# Interface mutations in a nanobody against a ubiquinol-cytochrome c reductase hinge protein

The target is a ubiquinol-cytochrome c reductase hinge domain-containing protein from Obtectomera, and the sequence used may represent one domain of it.

Target sequence: MSADMYSSSATDQLTKERGICMEKNCDVRRVFMTLKECQNRIKSKTYTAETCHQETVDLIEAIDHCVGDKAFIKFA

The site spans helical surfaces and loops near both ends of the target, mixing hydrophobic and charged side chains. The binder, a 124-residue nanobody, meets it with its framework and its three complementarity-determining regions (CDRs).

Starting design: EVQVVESGGGLVQPGGSLRLSCAASGFTSSFSTALTAWYRQAPGNQHERVAIIASEDFTTYRDSVKGRFTISRDNAKNTGYLQMNSLKSEDTAVYYCATYLNNKRDPARLFEYWGQGTQVTVSS

All structures and effects described here come from computational prediction rather than measurement, and real binding may differ. Residues are numbered sequentially along each chain, without an antibody numbering scheme. Every mutation is in the binder, and each mutant is built on and compared with the reference, the best design so far.

## 1. Leucine 35 to asparagine, serine 55 to arginine, leucine 110 to isoleucine

In CDR1, Leu35 rests on target Thr56, while Ser55 of CDR2 grazes target His53. Leu110 of CDR3 lies against target Met5, Thr56 and Ile60. Following these mutations, predicted binding is reduced.

Asn35 and Arg55 make only marginal contact. Ile110 packs against target Met5 and hydrogen bonds to its backbone, but loses the rest of the leucine's packing. Reduced hydrophobic coverage is a plausible cause, although no mutation is tested separately.

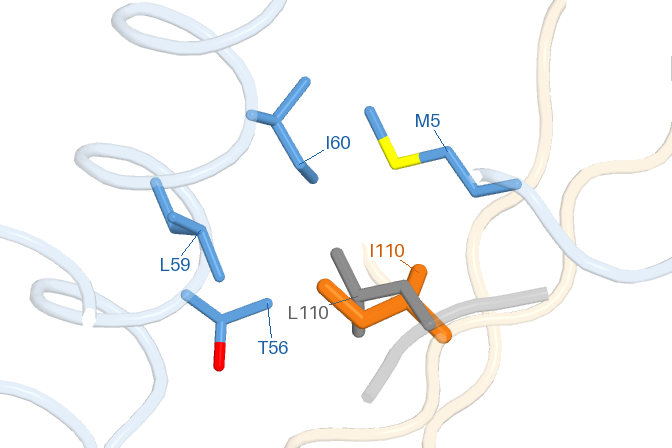
Leucine 110 to isoleucine, with the old side chain in gray, the new one in orange, and target Met5, Thr56, Leu59 and Ile60 in blue. The close-ups each come from a single predicted structure, whose polar contacts are dashed; the text goes by what most predictions agree on, which may be fewer bonds.

## 2. Alanine 54 to serine, threonine 60 to tyrosine

Within CDR2, Ala54 sits against target His53, and Thr60 only brushes target Val57. The main finding for this pair is that it greatly weakens the modelled interaction.

The mutant cannot be placed reliably on the target, so contacts offer no explanation. The starting design remains the reference.

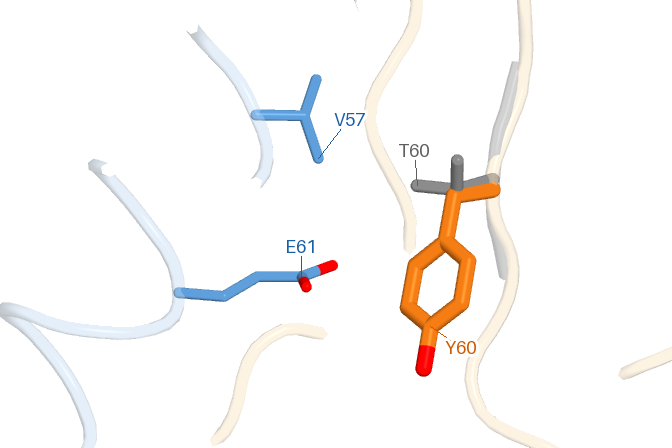
Threonine 60 to tyrosine near target Val57 and Glu61, with the mutant laid onto the reference pose.

## 3. Glutamate 112 to serine

Glu112 of CDR3 lies against target Arg18 and forms a salt bridge with it. Once serine is introduced, the nanobody is predicted to become a tighter binder, and this mutant becomes the reference.

Ser112 packs against target Met5 and forms a main-chain hydrogen bond with target Ala3. Target Arg18 now hydrogen bonds to binder Tyr100. The smaller side chain probably lets CDR3 settle against the target's N-terminal segment, outweighing the lost charge pair.

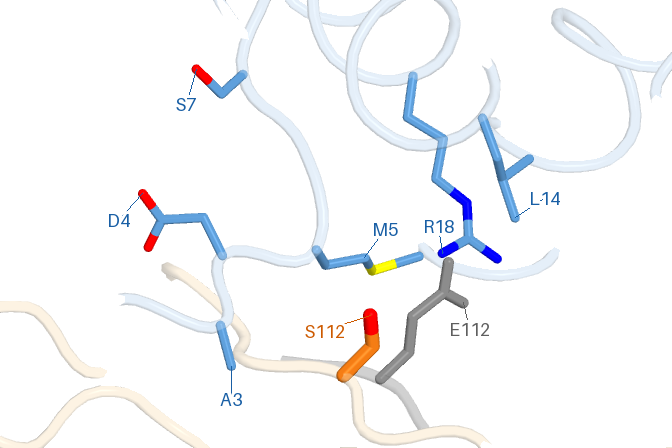
Glutamate 112 to serine, with target Ala3, Met5 and Arg18.

## 4. Phenylalanine 58 to leucine, threonine 60 to arginine

Phe58 of CDR2 covers target His53, Gln54 and Val57, whereas Thr60 scarcely reaches target Val57 and Glu61. Following the two mutations, predicted binding is enhanced, and both are carried forward.

Leu58 retains the phenylalanine's partners. Arg60 lies along target Val57 and Glu61, hydrogen bonds to target Gln54, and forms salt bridges with target Asp58 and Glu61. A long, positive side chain suits this acidic patch, though the gain cannot be divided between the mutations.

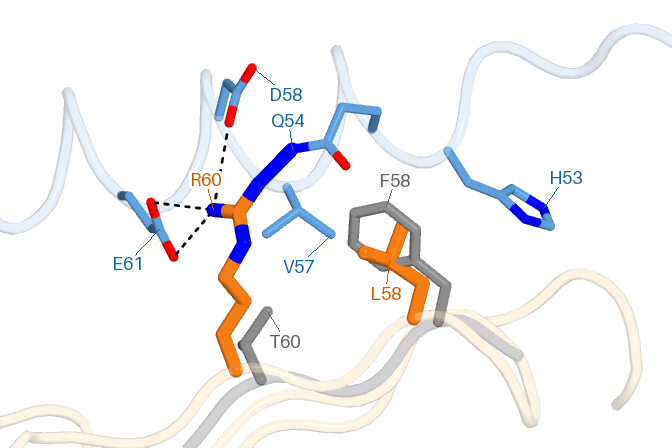
Phenylalanine 58 to leucine and threonine 60 to arginine, with target His53, Gln54, Val57, Asp58 and Glu61.

## 5. Isoleucine 52 to leucine, serine 112 to aspartate

Ile52 of CDR2 contacts target Val57 and Ile60, and Ser112 engages target Ala3 and Met5. The key result is that this pair weakens the computed interaction.

Leu52 keeps only target Val57. Asp112 restores the salt bridge to target Arg18 but gives up the backbone bond to target Ala3. This agrees with an acid being unfavorable at position 112, although lost CDR2 packing may also contribute.

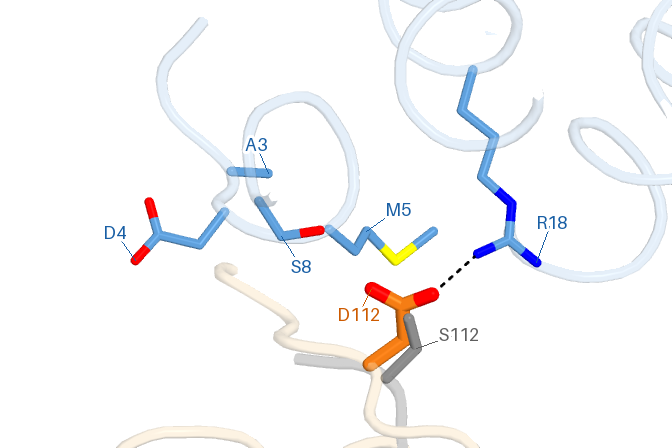
Serine 112 to aspartate, with target Ala3, Asp4, Met5 and Arg18.

## 6. Asparagine 102 to glutamine

Asn102 of CDR3 makes only glancing contact with target Gln39. Once glutamine is introduced, the nanobody is expected to bind about as tightly as before, and the reference stands.

The longer amide reaches target Thr56 and hydrogen bonds to it. Losses elsewhere may offset this, including the bond from the binder's Pro107 backbone to target Gln39.

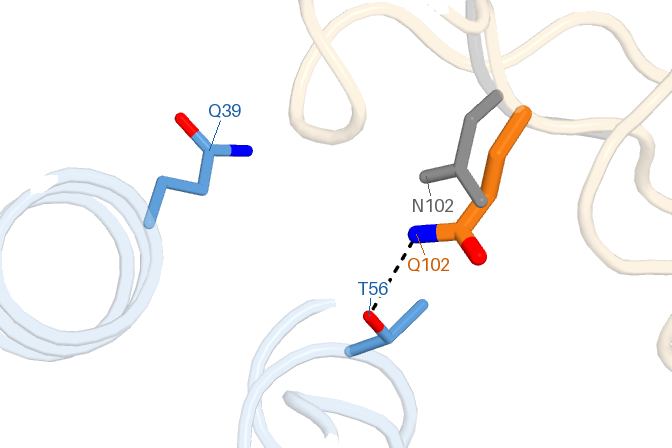
Asparagine 102 to glutamine, with target Gln39 and Thr56.

## 7. Asparagine 102 to glutamine, proline 107 to glutamate, phenylalanine 111 to lysine

In CDR3, Asn102 grazes target Gln39, which Pro107 holds through packing and a backbone hydrogen bond. Phe111 rests on target Ala3 and Asp4. Following these mutations, predicted binding is enhanced, and all three enter the reference.

Gln102 packs against and hydrogen bonds to target Thr56, Glu107 keeps the backbone bond, and Lys111 forms a salt bridge with target Asp4. Binder Thr33 also gains packing and a hydrogen bond with target His53. Since glutamine alone makes little difference, the gain apparently needs at least one of the other mutations, perhaps through charge pairing or a less constrained loop.

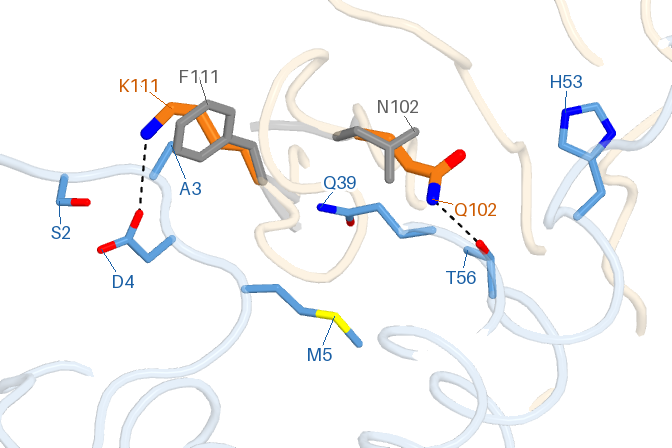
Phenylalanine 111 to lysine and asparagine 102 to glutamine, with target Ala3, Asp4, Gln39 and Thr56.

## 8. Glutamine 102 to leucine, alanine 108 to valine

Gln102 hydrogen bonds to target Thr56. Ala108, also in CDR3, sits against target Phe32 and Leu35, with its backbone bonded to target Tyr6. The net effect of the pair is to weaken the predicted interaction.

Val108 adds packing against target Lys36 and Gln39, but the leucine side chain cannot hydrogen bond, and binder Thr33 disengages from target His53. The added packing seemingly fails to compensate for the polar contacts lost.

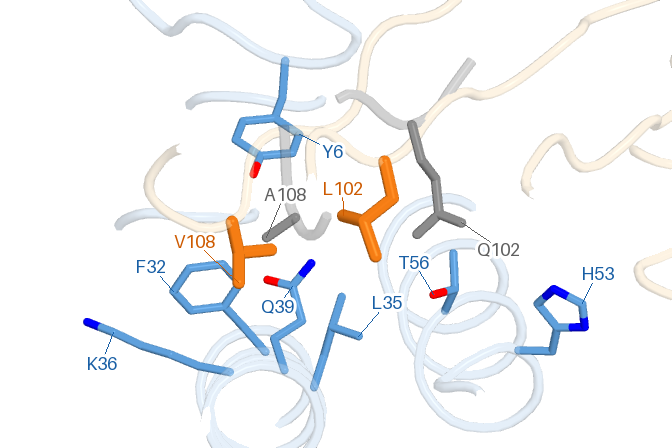
Alanine 108 to valine and glutamine 102 to leucine, with target Phe32, Leu35, Lys36, Gln39 and Thr56.

## 9. Aspartate 106 to glutamate, arginine 109 to methionine, lysine 111 to phenylalanine

Asp106 and Lys111 of CDR3 form salt bridges with target Lys36 and Asp4, respectively, while Arg109 skims target Tyr6. Once these mutations are introduced, the nanobody is predicted to become a far weaker binder.

None of the new residues holds a stable contact, and binder Gln102 loses its hydrogen bond to target Thr56. Phe111 does pack in earlier designs, which suggests that the combination disturbs the loop as a whole.

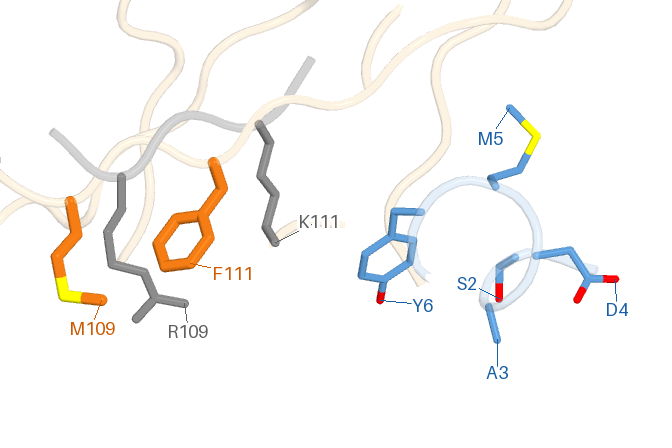
Lysine 111 to phenylalanine and arginine 109 to methionine, with target Ala3, Asp4 and Tyr6.

## 10. Arginine 60 to tyrosine, glutamate 107 to threonine, leucine 110 to phenylalanine

Arg60 pairs with target Asp58 and Glu61, the Glu107 backbone bonds to target Gln39, and Leu110 contacts target Met5 and Ile60. Following these mutations, computed binding is sharply reduced.

Thr107 adds contact with target Gln39, and Phe110 with target Thr56. Tyr60 hydrogen bonds to target Gln54 but cannot replace the salt bridges. Their loss may contribute, as may the ring itself: both mutants carrying Tyr60 fare much worse, though neither isolates it.

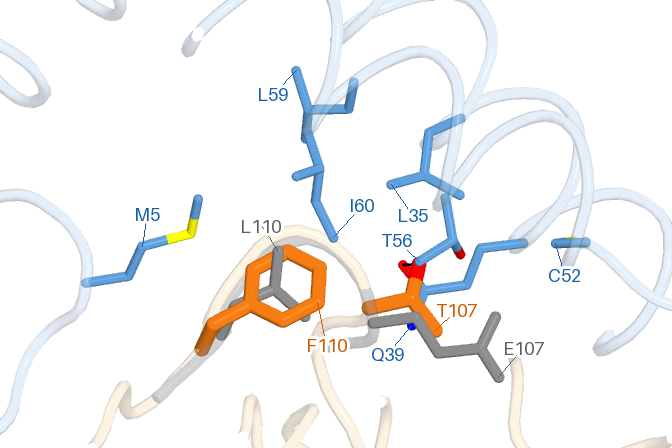
Leucine 110 to phenylalanine and glutamate 107 to threonine, with target Met5, Gln39, Thr56 and Ile60.

## 11. Serine 55 to threonine, arginine 105 to aspartate

Ser55 lightly touches target His53, and Arg105 of CDR3 makes backbone hydrogen bonds to target Gln39 and Lys43. The main finding is that the pair leaves the modelled interaction essentially unchanged, so neither mutation is kept.

Thr55 packs against target His53 as binder Ala54 ceases to, and Asp105 retains the bond to target Lys43. The charge reversal is probably tolerated because position 105 interacts through its main chain.

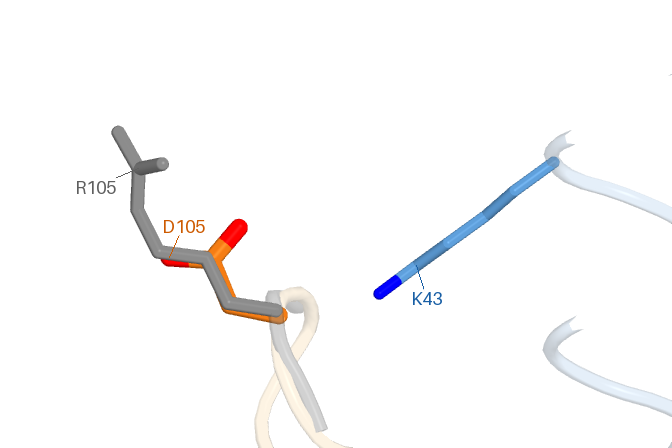
Arginine 105 to aspartate, with target Lys43.

## 12. Glutamine 102 to leucine

Gln102 lies against target Thr56 and hydrogen bonds to it. Once leucine alone is introduced, the nanobody is expected to become a weaker binder.

Leu102 instead contacts target Leu35 and Gln39, and the bond between binder Thr33 and target His53 disappears. The amide appears to anchor the loop better than a nonpolar group of similar size. This mutation could also account for the decline in mutant 8.

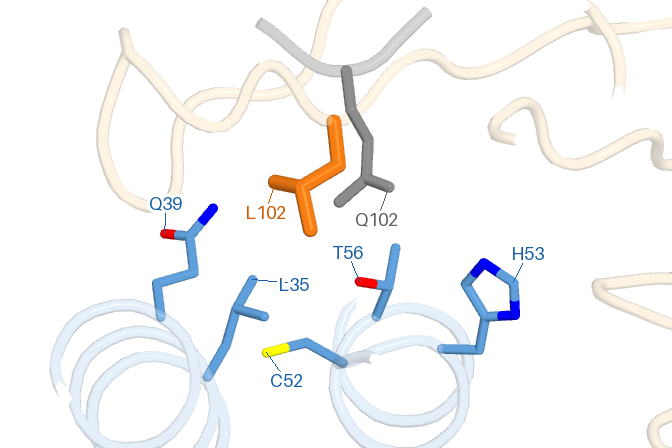
Glutamine 102 to leucine, with target Leu35, Gln39 and Thr56.

## 13. Threonine 33 to glutamate

Thr33 of CDR1 meets target His53 through packing and a hydrogen bond. Following the change to glutamate, predicted binding is reduced.

Glu33 finds no lasting partner, and CDR3 loses backbone bonds from Arg105 to target Gln39 and from Ala108 to target Tyr6. Glutamate is probably too long for a place that fits a short hydroxyl side chain.

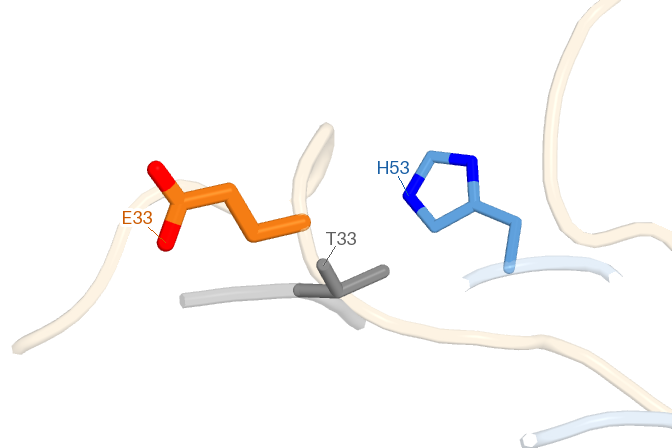
Threonine 33 to glutamate, with target His53.

## 14. Aspartate 106 to glutamate

Asp106 forms a salt bridge with target Lys36. The key result is that lengthening this acid weakens the computed interaction.

Glu106 loses the bridge and only grazes target Lys43, while binder Thr33 releases target His53. Because the charge is unchanged, side-chain length and its effect on loop shape are the likely cause.

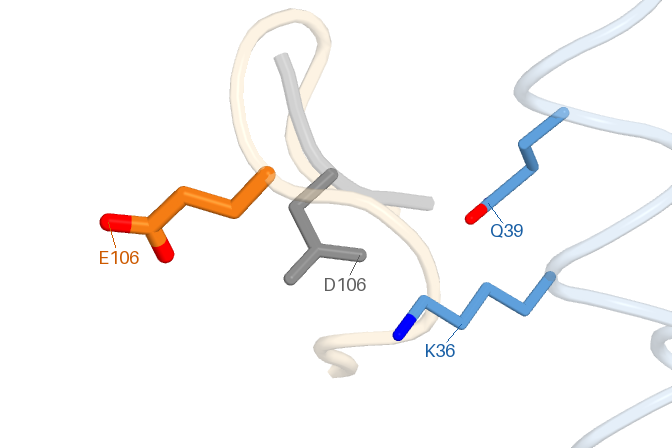
Aspartate 106 to glutamate, with target Lys36 and Gln39.

## 15. Threonine 33 to glutamate, alanine 108 to valine

Thr33 engages target His53, and Ala108 contacts target Tyr6, Phe32 and Leu35. Once both mutations are introduced, the nanobody is predicted to bind more weakly.

Glu33 again lacks a stable contact. Val108 extends to target Lys36 and Gln39 but loses the backbone bond to target Tyr6. Valine rescues neither this mutant nor mutant 8, though its own effect is unresolved because each accompanying mutation is unfavorable alone.

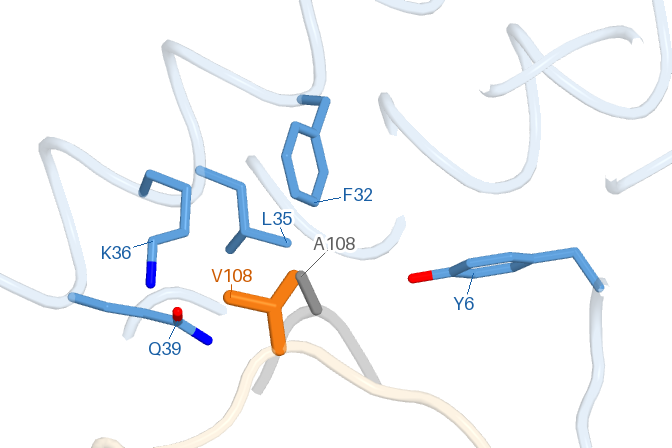
Alanine 108 to valine, with target Tyr6, Phe32, Leu35, Lys36 and Gln39.

## 16. Arginine 105 to glycine

Arg105 bonds to target Gln39 and Lys43 through its backbone. Following removal of the side chain, predicted binding is essentially unaltered, and the reference is retained.

Gly105 makes only slight contact with target Gln39. Binder Thr33 loses its hydrogen bond to target His53, and binder Asp106 its salt bridge to target Lys36. The contacts do not explain this tolerance, which cautions against attributing mutants 13 and 14 to those bonds alone.

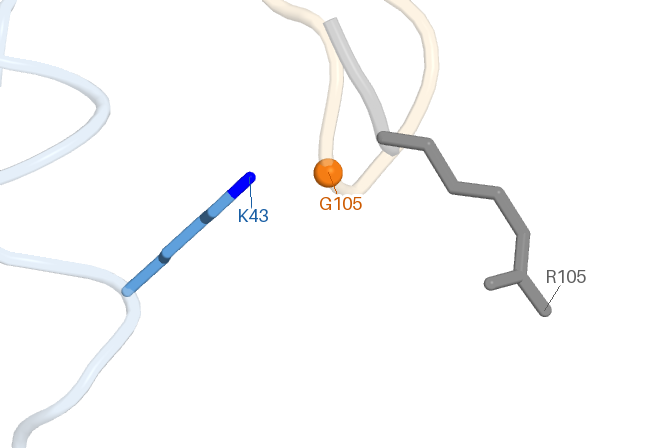
Arginine 105 to glycine, with target Lys43.

## 17. Tyrosine 100 to phenylalanine, glutamine 102 to methionine, serine 112 to glycine

Tyr100 of CDR3 lies against target Met5 and Ile60 and hydrogen bonds to target Arg18. Gln102 and Ser112 bond to target Thr56 and Ala3, respectively. The net effect of these mutations is to weaken the predicted interaction.

Those hydrogen bonds vanish and the nanobody shifts on the target. Phe100 adds contact with target Tyr6, Met102 meets target Leu35, and Gly112 bonds to the backbone of target Met5. The lost polar contacts may help set the binding orientation, but their separate roles are unresolved.

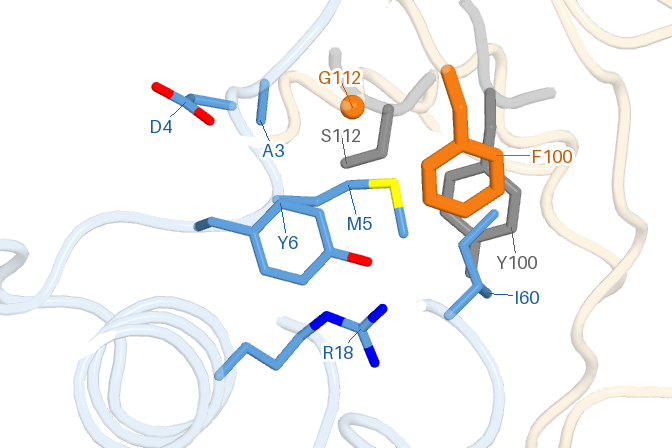
Tyrosine 100 to phenylalanine and serine 112 to glycine, with target Ala3, Met5, Tyr6, Arg18 and Ile60.

## Final design and target preferences

The best design is mutant 7, which has a confidently modelled interface and is predicted to bind far better than the starting nanobody. It differs from the start by Leu58, Arg60, Gln102, Glu107, Lys111 and Ser112.

Final sequence: EVQVVESGGGLVQPGGSLRLSCAASGFTSSFSTALTAWYRQAPGNQHERVAIIASEDLTRYRDSVKGRFTISRDNAKNTGYLQMNSLKSEDTAVYYCATYLQNKRDEARLKSYWGQGTQVTVSS

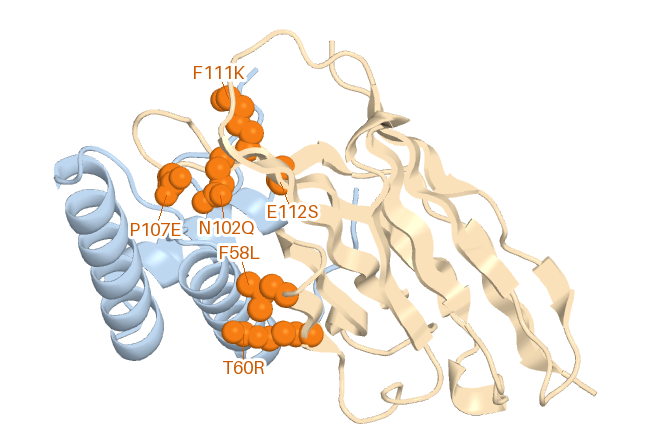
The final complex, with the target in pale blue, the binder in pale orange, and side chains that differ from the start as orange spheres.

The predictions favor a binder that keeps the target's nonpolar surface covered. Binder Leu35, Ile52 and Leu58 lie along the helix bearing target Thr56 and Val57, binder Tyr100 and Leu110 span target Met5 and Ile60, and binder Ala108 meets target Phe32. The framework, never varied here, places Tyr39, Tyr96 and Trp114 against target Phe75, and Arg49 against target Glu61 and Asp64.

Around this core, the favored binder has positive side chains at 60 and 111 facing target acids, although both arrive with other mutations. Single mutants support threonine over glutamate at 33, glutamine over leucine at 102, aspartate over glutamate at 106, and serine over glutamate at 112, whereas position 105 is tolerant. The predictions argue against an acid at 112, even one that forms a salt bridge, and, on evidence from combined mutations only, against tyrosine at 60 or the loss of positive charge at 109 and 111.